Biochemist: How does an antibody fit a site where acidic and basic side chains sit among small greasy patches, mostly on loops? The target is a PemK/MazF family toxin from a type II toxin-antitoxin system of Micrococcales.

Target sequence: MRAVPNNVAENGDVYRVHRDATLDGDDTKTSRPVVCVSMSPHDPVAWKGLPRITTTSMPGDLPSPATPDMPFTRDGHWTLRFLRAVRKDLTGDPALCSFLGTLSEPAKTEALKYYRGRNGTAAG

Starting antibody Fv, numbered sequentially along each chain: VH: EVQLVQSGAEVKKPGESLRISCKGSGYSFTGSFISWVRQMPGKGLEWMGRILPRSSIINYSPSFQGHVTLSADKSISTAYLQWSSLKASDTAIYYCARYSIKSRTVRVSWGQGTLVTVSS VL: DIQMTQSPSSLSASVGDRVTITCRASQSISYFLNWYQQKPGKAPKLLIYAASFLQSGVPSRFSGRLSGTDFTLTISSLQPEDFATYYCQQSLSAGRTFGQGTKVEIK

Co-folded model of the target and the binder:
Amino acid sequence: MRAVPNNVAENGDVYRVHRDATLDGDDTKTSRPVVCVSMSPHDPVAWKGLPRITTTSMPGDLPSPATPDMPFTRDGHWTLRFLRAVRKDLTGDPALCSFLGTLSEPAKTEALKYYRGRNGTAAG
Amino acid sequence: EVQLVQSGAEVKKPGESLRISCKGSGYSFTGSFISWVRQMPGKGLEWMGRILPRSSIINYSPSFQGHVTLSADKSISTAYLQWSSLKASDTAIYYCARYSIKSRTVRVSWGQGTLVTVSS
Amino acid sequence: DIQMTQSPSSLSASVGDRVTITCRASQSISYFLNWYQQKPGKAPKLLIYAASFLQSGVPSRFSGRLSGTDFTLTISSLQPEDFATYYCQQSLSAGRTFGQGTKVEIK
């Protein structure tokens, strides 16, 4: 059964996520933006997201320039290197997750393709 | 192994203060919520509130807001439930609990419970 | 705050019976609902999370189902160790409210 999307991330949604709202737990920053790239009803506990990093980019990161449609003050990048599992049951707690907006096109499609392309990029 | 060890039973009179404790071990204390649950004699479970020790994020049930105080001491991995002035209706067993998710497996660890008796 | 209305408050059943317990949320909570079992003098035990997923070690005779804001716990064939009190708990909001409980007693 499809959940009503109140307090539930959808693909392309961006949340500022407290590190304790994730299953991975090791982030040195208290919180950072995370774009939802895999919201699956087959995972009862978490959605997958790309964290946004504003430090030095690494090969394979996806550019995320600051634009007026998102509350980003600096250019950054989305990265698969630190893919996040964000707890679905904490996404609706504003002390832990705050909704920042939904990526507009083409950024939304690029983020989803970036995530899916990593799963298939090992052509060897 | 995850353990939550609560302080011992208490017998108190109305108007007295009390603080009971819940000491966690076997996990990252500061990054996990500790919840408190009341169970009055012969009654059901009542969620009272929770605390995230790292950031002192606290959520109270509306029924308990202003009636109890949650706190934590990170240096000794201990969460506290506190009353400034006990009432006879506070007589109950109090549990602490940790809800955790690891490798898509949900686990809930419970303390053994603390019986608090408040009577004249 | 989200209220969880659980029914019945008690029931009597025999070993082998099919038992169904219902919990209704006062507003949509999606599938964010847990079921717990509690035996006298013991802390509760998680049975089911996310409405329908069995916790590790829970027998397959337990199942959970949802329809809208209605949630059910079913025990397909009651065993002697299943006589206990059962609670639902919403896990969507920070309030994490319990239902009132259902006591399952031996007939």

Structural biologist: It has to reconcile charge with shape. The structures and binding effects I describe may be plausible, but all are computed, none measured. Each variant is compared with the parent, the best design so far.

Biochemist: What does light-chain Phe53Ser do?

Structural biologist: It is expected to hurt. The CDR-L2 phenylalanine rests against target Pro44, and serine probably offers too little surface to replace it. The variant cannot be placed reliably.

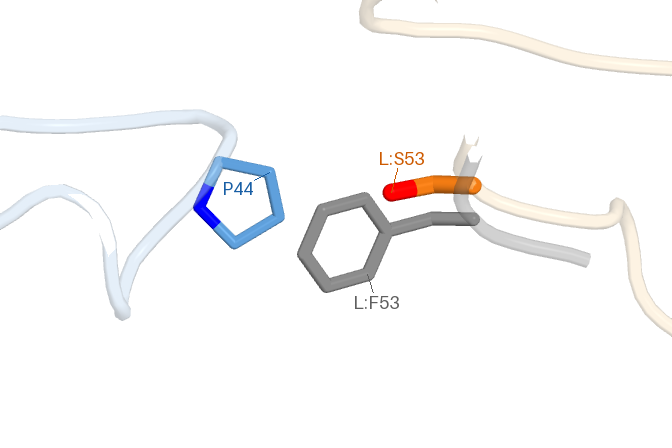
Light-chain Phe53Ser beside target Pro44, with the old side chain gray, the new one orange and target residues blue. Only one of the repeated predictions is pictured each time, with dashes for its possible hydrogen bonds; only those that persist from model to model count as bonds in the text.

Biochemist: And heavy-chain Arg54Tyr, Tyr99Leu and Ile101Leu with light-chain Ser28Glu?

Structural biologist: They are expected to hurt badly. In the parent, heavy-chain Arg54 pairs with target Asp20, heavy-chain Tyr99 and Ile101 meet target Arg87, and light-chain Ser28 grazes target Val4. With the new arrangement uncertain, no single mutation can be blamed.

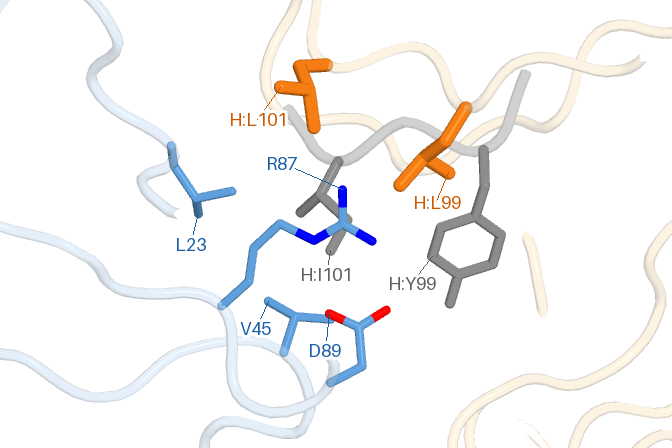
Heavy-chain Ile101Leu and Tyr99Leu, overlaid on the parent's pose, near target Leu23, Val45, Arg87 and Asp89.

Biochemist: Heavy-chain Arg54Ser alone?

Structural biologist: Expect it to hurt greatly. No dependable pose emerges. Serine removes a like charge near target Arg19, but also the salt bridge to target Asp20, which seems to matter more.

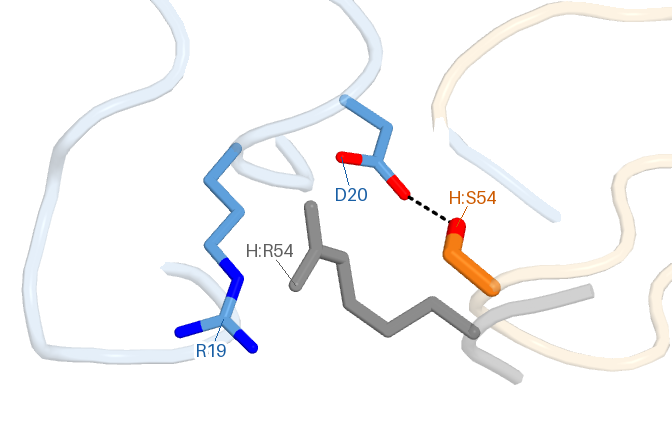
Heavy-chain Arg54Ser with target Arg19 and Asp20.

Biochemist: What about heavy-chain Leu52Arg?

Structural biologist: That is expected to hurt severely. This CDR-H2 leucine lies against target Asp20. Arginine could in principle pair with that acid, but may be too long here; the modelled complex is too uncertain to tell.

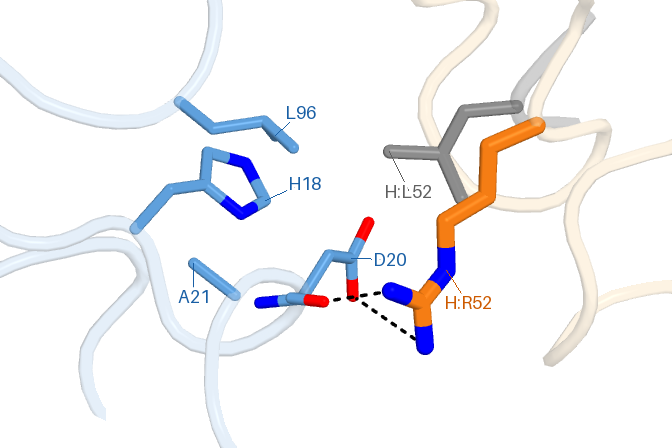
Heavy-chain Leu52Arg amid target His18, Asp20, Ala21 and Leu96.

Biochemist: Heavy-chain Arg50Tyr with light-chain Arg96Ser?

Structural biologist: The pair is expected to hurt a great deal. Those arginines form salt bridges with target Asp93 and Asp89, respectively. Neutral replacements cannot, which may explain why no clear binding mode appears.

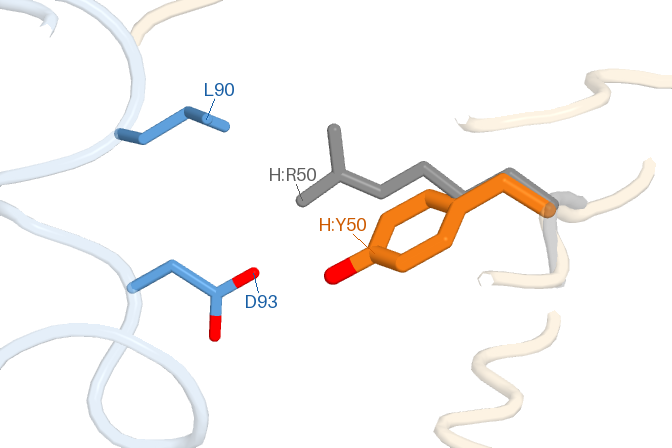
Heavy-chain Arg50Tyr, overlaid on the parent's pose, near target Leu90 and Asp93.

Biochemist: Take heavy-chain Arg104Ser with light-chain Tyr31Arg, Phe53Tyr and Ala94Val.

Structural biologist: These are expected to hurt sharply, and the placement is unreliable. Heavy-chain Arg104 gives up the charge that pairs with target Asp43, while light-chain position 31 swaps a hydrogen-bonding partner of target Lys88 for a like charge. Either could contribute.

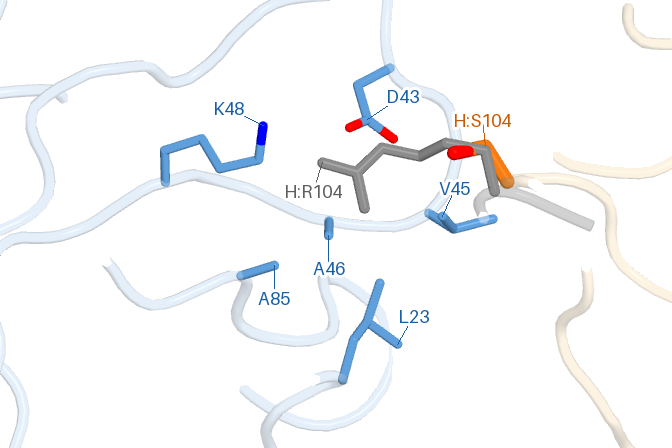
Heavy-chain Arg104Ser near target Leu23, Asp43, Val45 and Lys48.

Biochemist: And light-chain Phe53Tyr by itself?

Structural biologist: It is expected to help, and this variant becomes the parent. Tyrosine keeps the ring against target Pro44 and adds a hydroxyl, though the contacts show no clear reason for the gain. A mutation's company can evidently mask its effect.

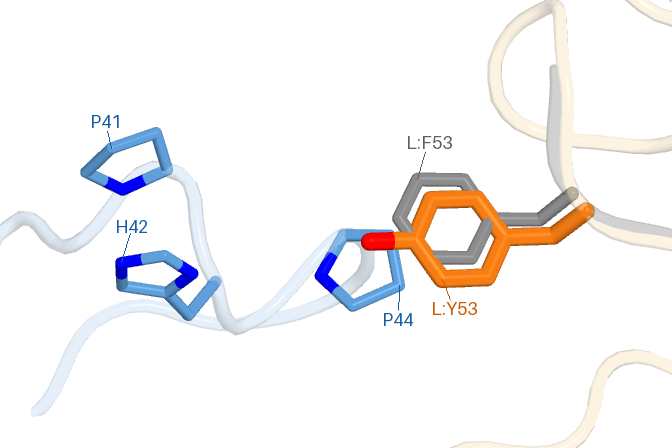
Light-chain Phe53Tyr with target Pro41, His42 and Pro44.

Biochemist: Heavy-chain Ile101Val, Arg104Tyr and Arg107Lys with light-chain Phe32Leu?

Structural biologist: They are expected to make little difference, so the parent stays. Heavy-chain Val101 keeps isoleucine's contacts, and heavy-chain Tyr104 adds a hydrogen bond to target Lys48. Light-chain Leu32 holds target Lys88 but lets go of Asp89. Gains and losses may cancel.

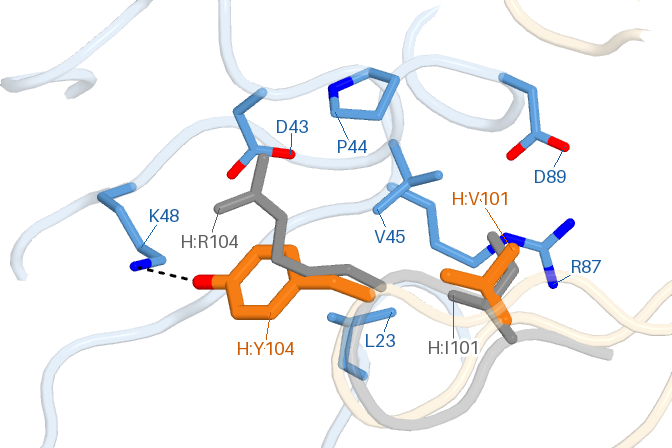
Heavy-chain Arg104Tyr and Ile101Val near target Leu23, Asp43, Val45, Lys48 and Arg87.

Biochemist: How about heavy-chain Ile101Asp and Arg104Gln with light-chain Phe32Trp and Arg96Lys?

Structural biologist: This set is expected to hurt badly, with no trustworthy pose. Aspartate puts charge where isoleucine meets target Leu23 and Val45, tryptophan may crowd target Lys88, and lysine may not reproduce arginine's hold on target Asp89.

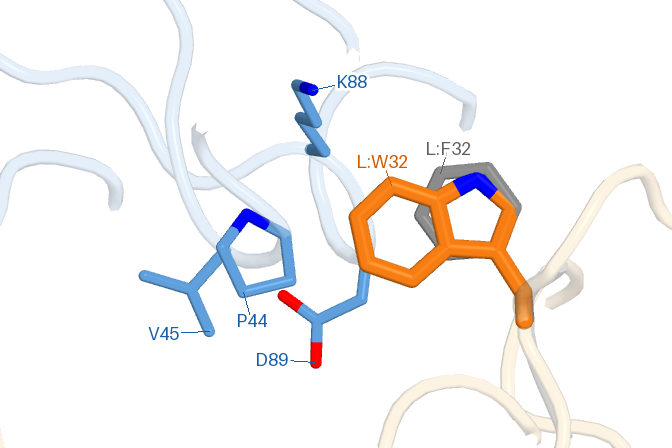
Light-chain Phe32Trp, overlaid on the parent's pose, near target Pro44, Val45, Lys88 and Asp89.

Biochemist: Light-chain Leu92Asn?

Structural biologist: It is expected to hurt. The CDR-L3 leucine only brushes target Asp89, whereas asparagine contacts target Asn7. Light-chain Arg96 loses its hydrogen bond to the target's Asp89 backbone, and heavy-chain Ile57 leaves target Ala95, so the cost may be indirect.

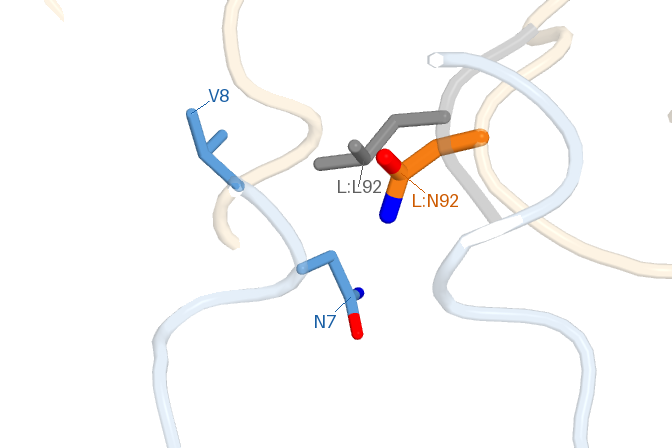
Light-chain Leu92Asn with target Asn7 and Val8.

Biochemist: Heavy-chain Arg50Ser and Tyr99Asn with light-chain Tyr49Met and Tyr53Val?

Structural biologist: Expect these to hurt heavily. They remove the arginine paired with target Asp93 and the rings against target Pro44 and Val45. Without a credible complex, I cannot separate those losses.

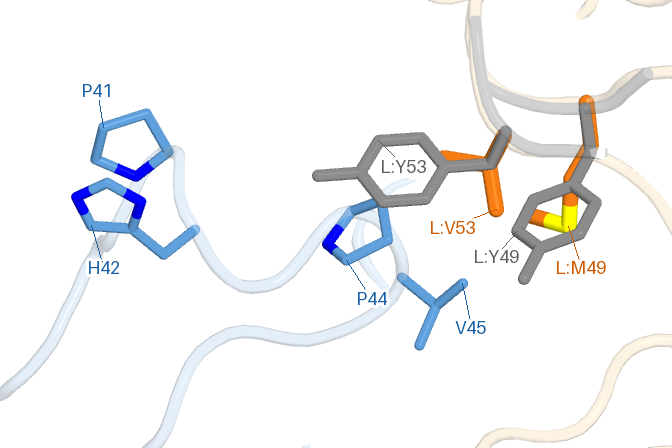
Light-chain Tyr53Val and Tyr49Met, overlaid on the parent's pose, near target Pro41, His42, Pro44 and Val45.

Biochemist: Light-chain Phe32Leu with Ser91Thr?

Structural biologist: Together they are expected to help, and both carry forward. Leucine keeps target Lys88 but releases Asp89, which threonine, like serine, only skims. Light-chain Tyr31 gains contact with target Pro41 and Lys88 and a hydrogen bond to the Asp43 backbone. Perhaps a smaller neighbor lets it settle.

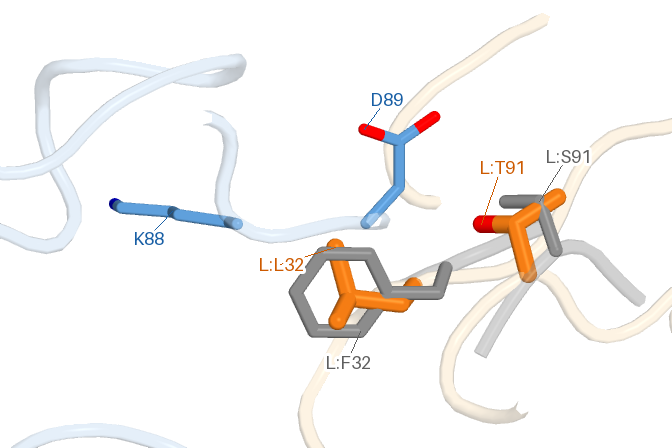
Light-chain Phe32Leu and Ser91Thr with target Lys88 and Asp89.

Biochemist: Heavy-chain Phe33Leu, Ile57Val, Tyr99Asp and Arg107Lys?

Structural biologist: The group is expected to help, giving a new parent. In CDR-H3, Asp99 turns a glancing contact into a salt bridge with target Arg87, despite nearby target Asp89. Heavy-chain Ser100 gains a backbone hydrogen bond to that arginine, and heavy-chain Arg54 reaches target Asp26. The smaller heavy-chain Leu33 and Val57 withdraw from target Leu96, while heavy-chain Lys107 makes no lasting contact. The new polar pairings may drive the gain, but no mutation is isolated.

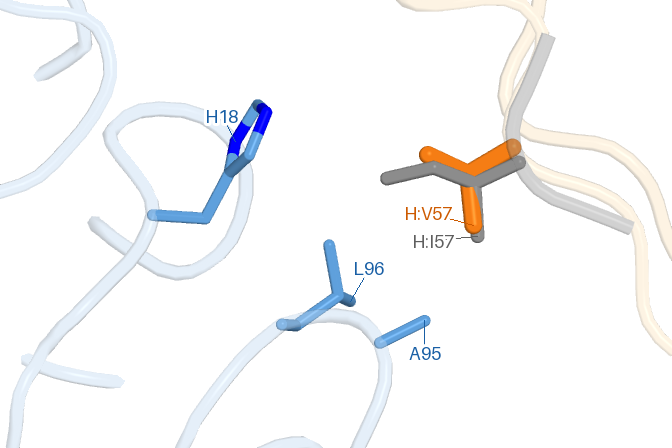
Heavy-chain Ile57Val with target His18, Ala95 and Leu96.

Biochemist: Heavy-chain Arg104Leu with light-chain Tyr31Phe, Tyr49Val and Arg96Asp?

Structural biologist: They are expected to hurt substantially. Heavy-chain Leu104 still meets target Leu23. On the light chain, however, Phe31 cannot hydrogen-bond to target Lys88, Val49 loses target Pro44, and Asp96 abandons target Asp89, plausibly through repulsion.

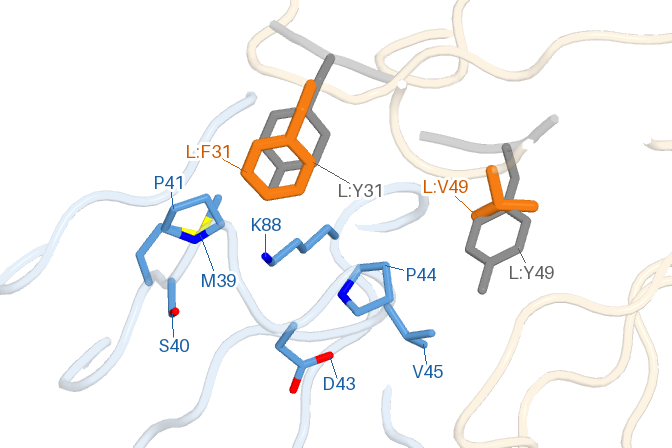
Light-chain Tyr31Phe and Tyr49Val near target Ser40, Pro41, Pro44 and Lys88.

Biochemist: Heavy-chain Asn59Asp with light-chain Ser30Leu, Leu32Lys and Tyr49Glu?

Structural biologist: This combination is expected to hurt greatly, and its pose is unresolved. Judging from the parent, it puts an acid near target Asp93, extra bulk at Val8, a base beside Lys88 and a charge against Pro44. Any could be responsible.

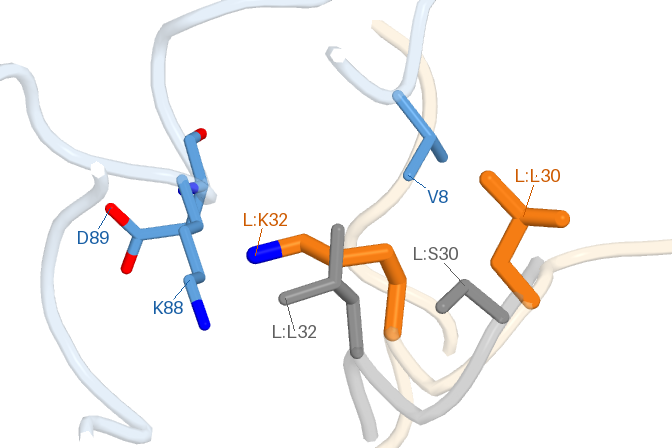
Light-chain Leu32Lys and Ser30Leu, overlaid on the parent's pose, near target Val8, Lys88 and Asp89.

Biochemist: Heavy-chain Ser100Ala with Arg104Leu?

Structural biologist: They are expected to leave binding about the same, so neither is kept. Alanine preserves the hydrogen bond to target Arg87, which uses the binder's backbone. Leucine touches target Leu23 more lightly than arginine does. This suggests that the earlier variant containing Arg104Leu suffers mainly from its light-chain mutations.

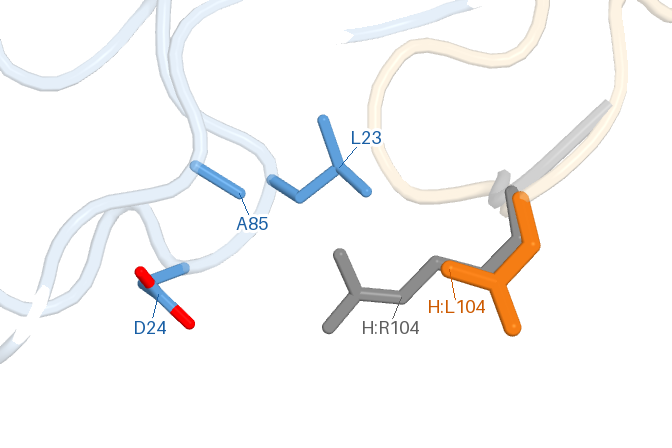
Heavy-chain Arg104Leu with target Leu23, Asp24 and Ala85.

Biochemist: Heavy-chain Lys102Thr with light-chain Thr91Tyr?

Structural biologist: These are expected to hurt considerably. The shorter threonine loses lysine's hydrogen bond to the target's Thr22 backbone and most contact with Leu23. Tyrosine presses against target Asp89, and light-chain Arg96 gains a salt bridge there, but those to target Asp26 and Arg87 disappear. Lost reach or added bulk may shift the interface.

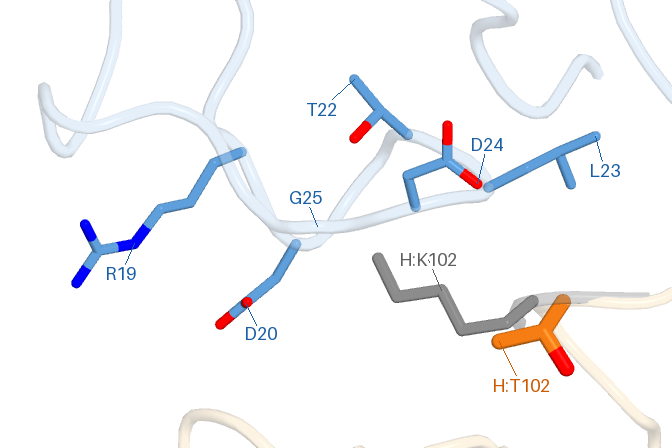
Heavy-chain Lys102Thr near target Asp20, Thr22, Leu23 and Asp24.

Biochemist: Which design comes out best overall?

Structural biologist: The one carrying heavy-chain Phe33Leu, Ile57Val, Tyr99Asp and Arg107Lys with light-chain Phe32Leu, Phe53Tyr and Ser91Thr. It is predicted to be far better than the start, with moderate confidence in its interface.

Its sequence: VH: EVQLVQSGAEVKKPGESLRISCKGSGYSFTGSLISWVRQMPGKGLEWMGRILPRSSVINYSPSFQGHVTLSADKSISTAYLQWSSLKASDTAIYYCARDSIKSRTVKVSWGQGTLVTVSS VL: DIQMTQSPSSLSASVGDRVTITCRASQSISYLLNWYQQKPGKAPKLLIYAASYLQSGVPSRFSGRLSGTDFTLTISSLQPEDFATYYCQQTLSAGRTFGQGTKVEIK

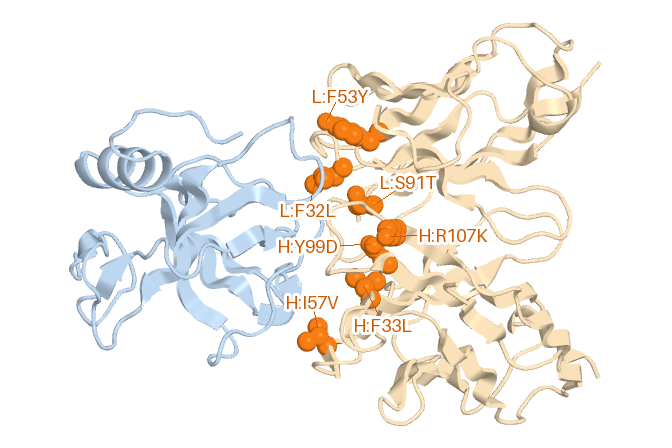
The final complex, with the target pale blue, the binder pale orange and side chains that differ from the start as orange spheres.

Biochemist: So what does this target want from a binder?

Structural biologist: The predictions favor matched charges: heavy-chain Arg54 for target Asp20 and Asp26, heavy-chain Arg50 for target Asp93, and heavy-chain Asp99 for target Arg87. Heavy-chain Lys102 and light-chain Arg96 supply long hydrogen-bond donors for the target backbone at Thr22 and Asp89.

They also favor light-chain tyrosines at 49 and 53 against target Pro44, the latter hydrogen-bonding to the target's Pro41 backbone in the final model. Light-chain Tyr31 and Leu32 suit target Lys88, and heavy-chain Leu52 suits target Asp20 and Leu96. Heavy-chain positions 100 and 104 look more tolerant.

The clearest things to avoid are serine at heavy-chain 54 or light-chain 53, arginine at heavy-chain 52, and asparagine at light-chain 92. Stripping the other arginines that face target aspartates, or putting charge on nonpolar contacts, also looks unfavorable, though that evidence comes from combined mutations.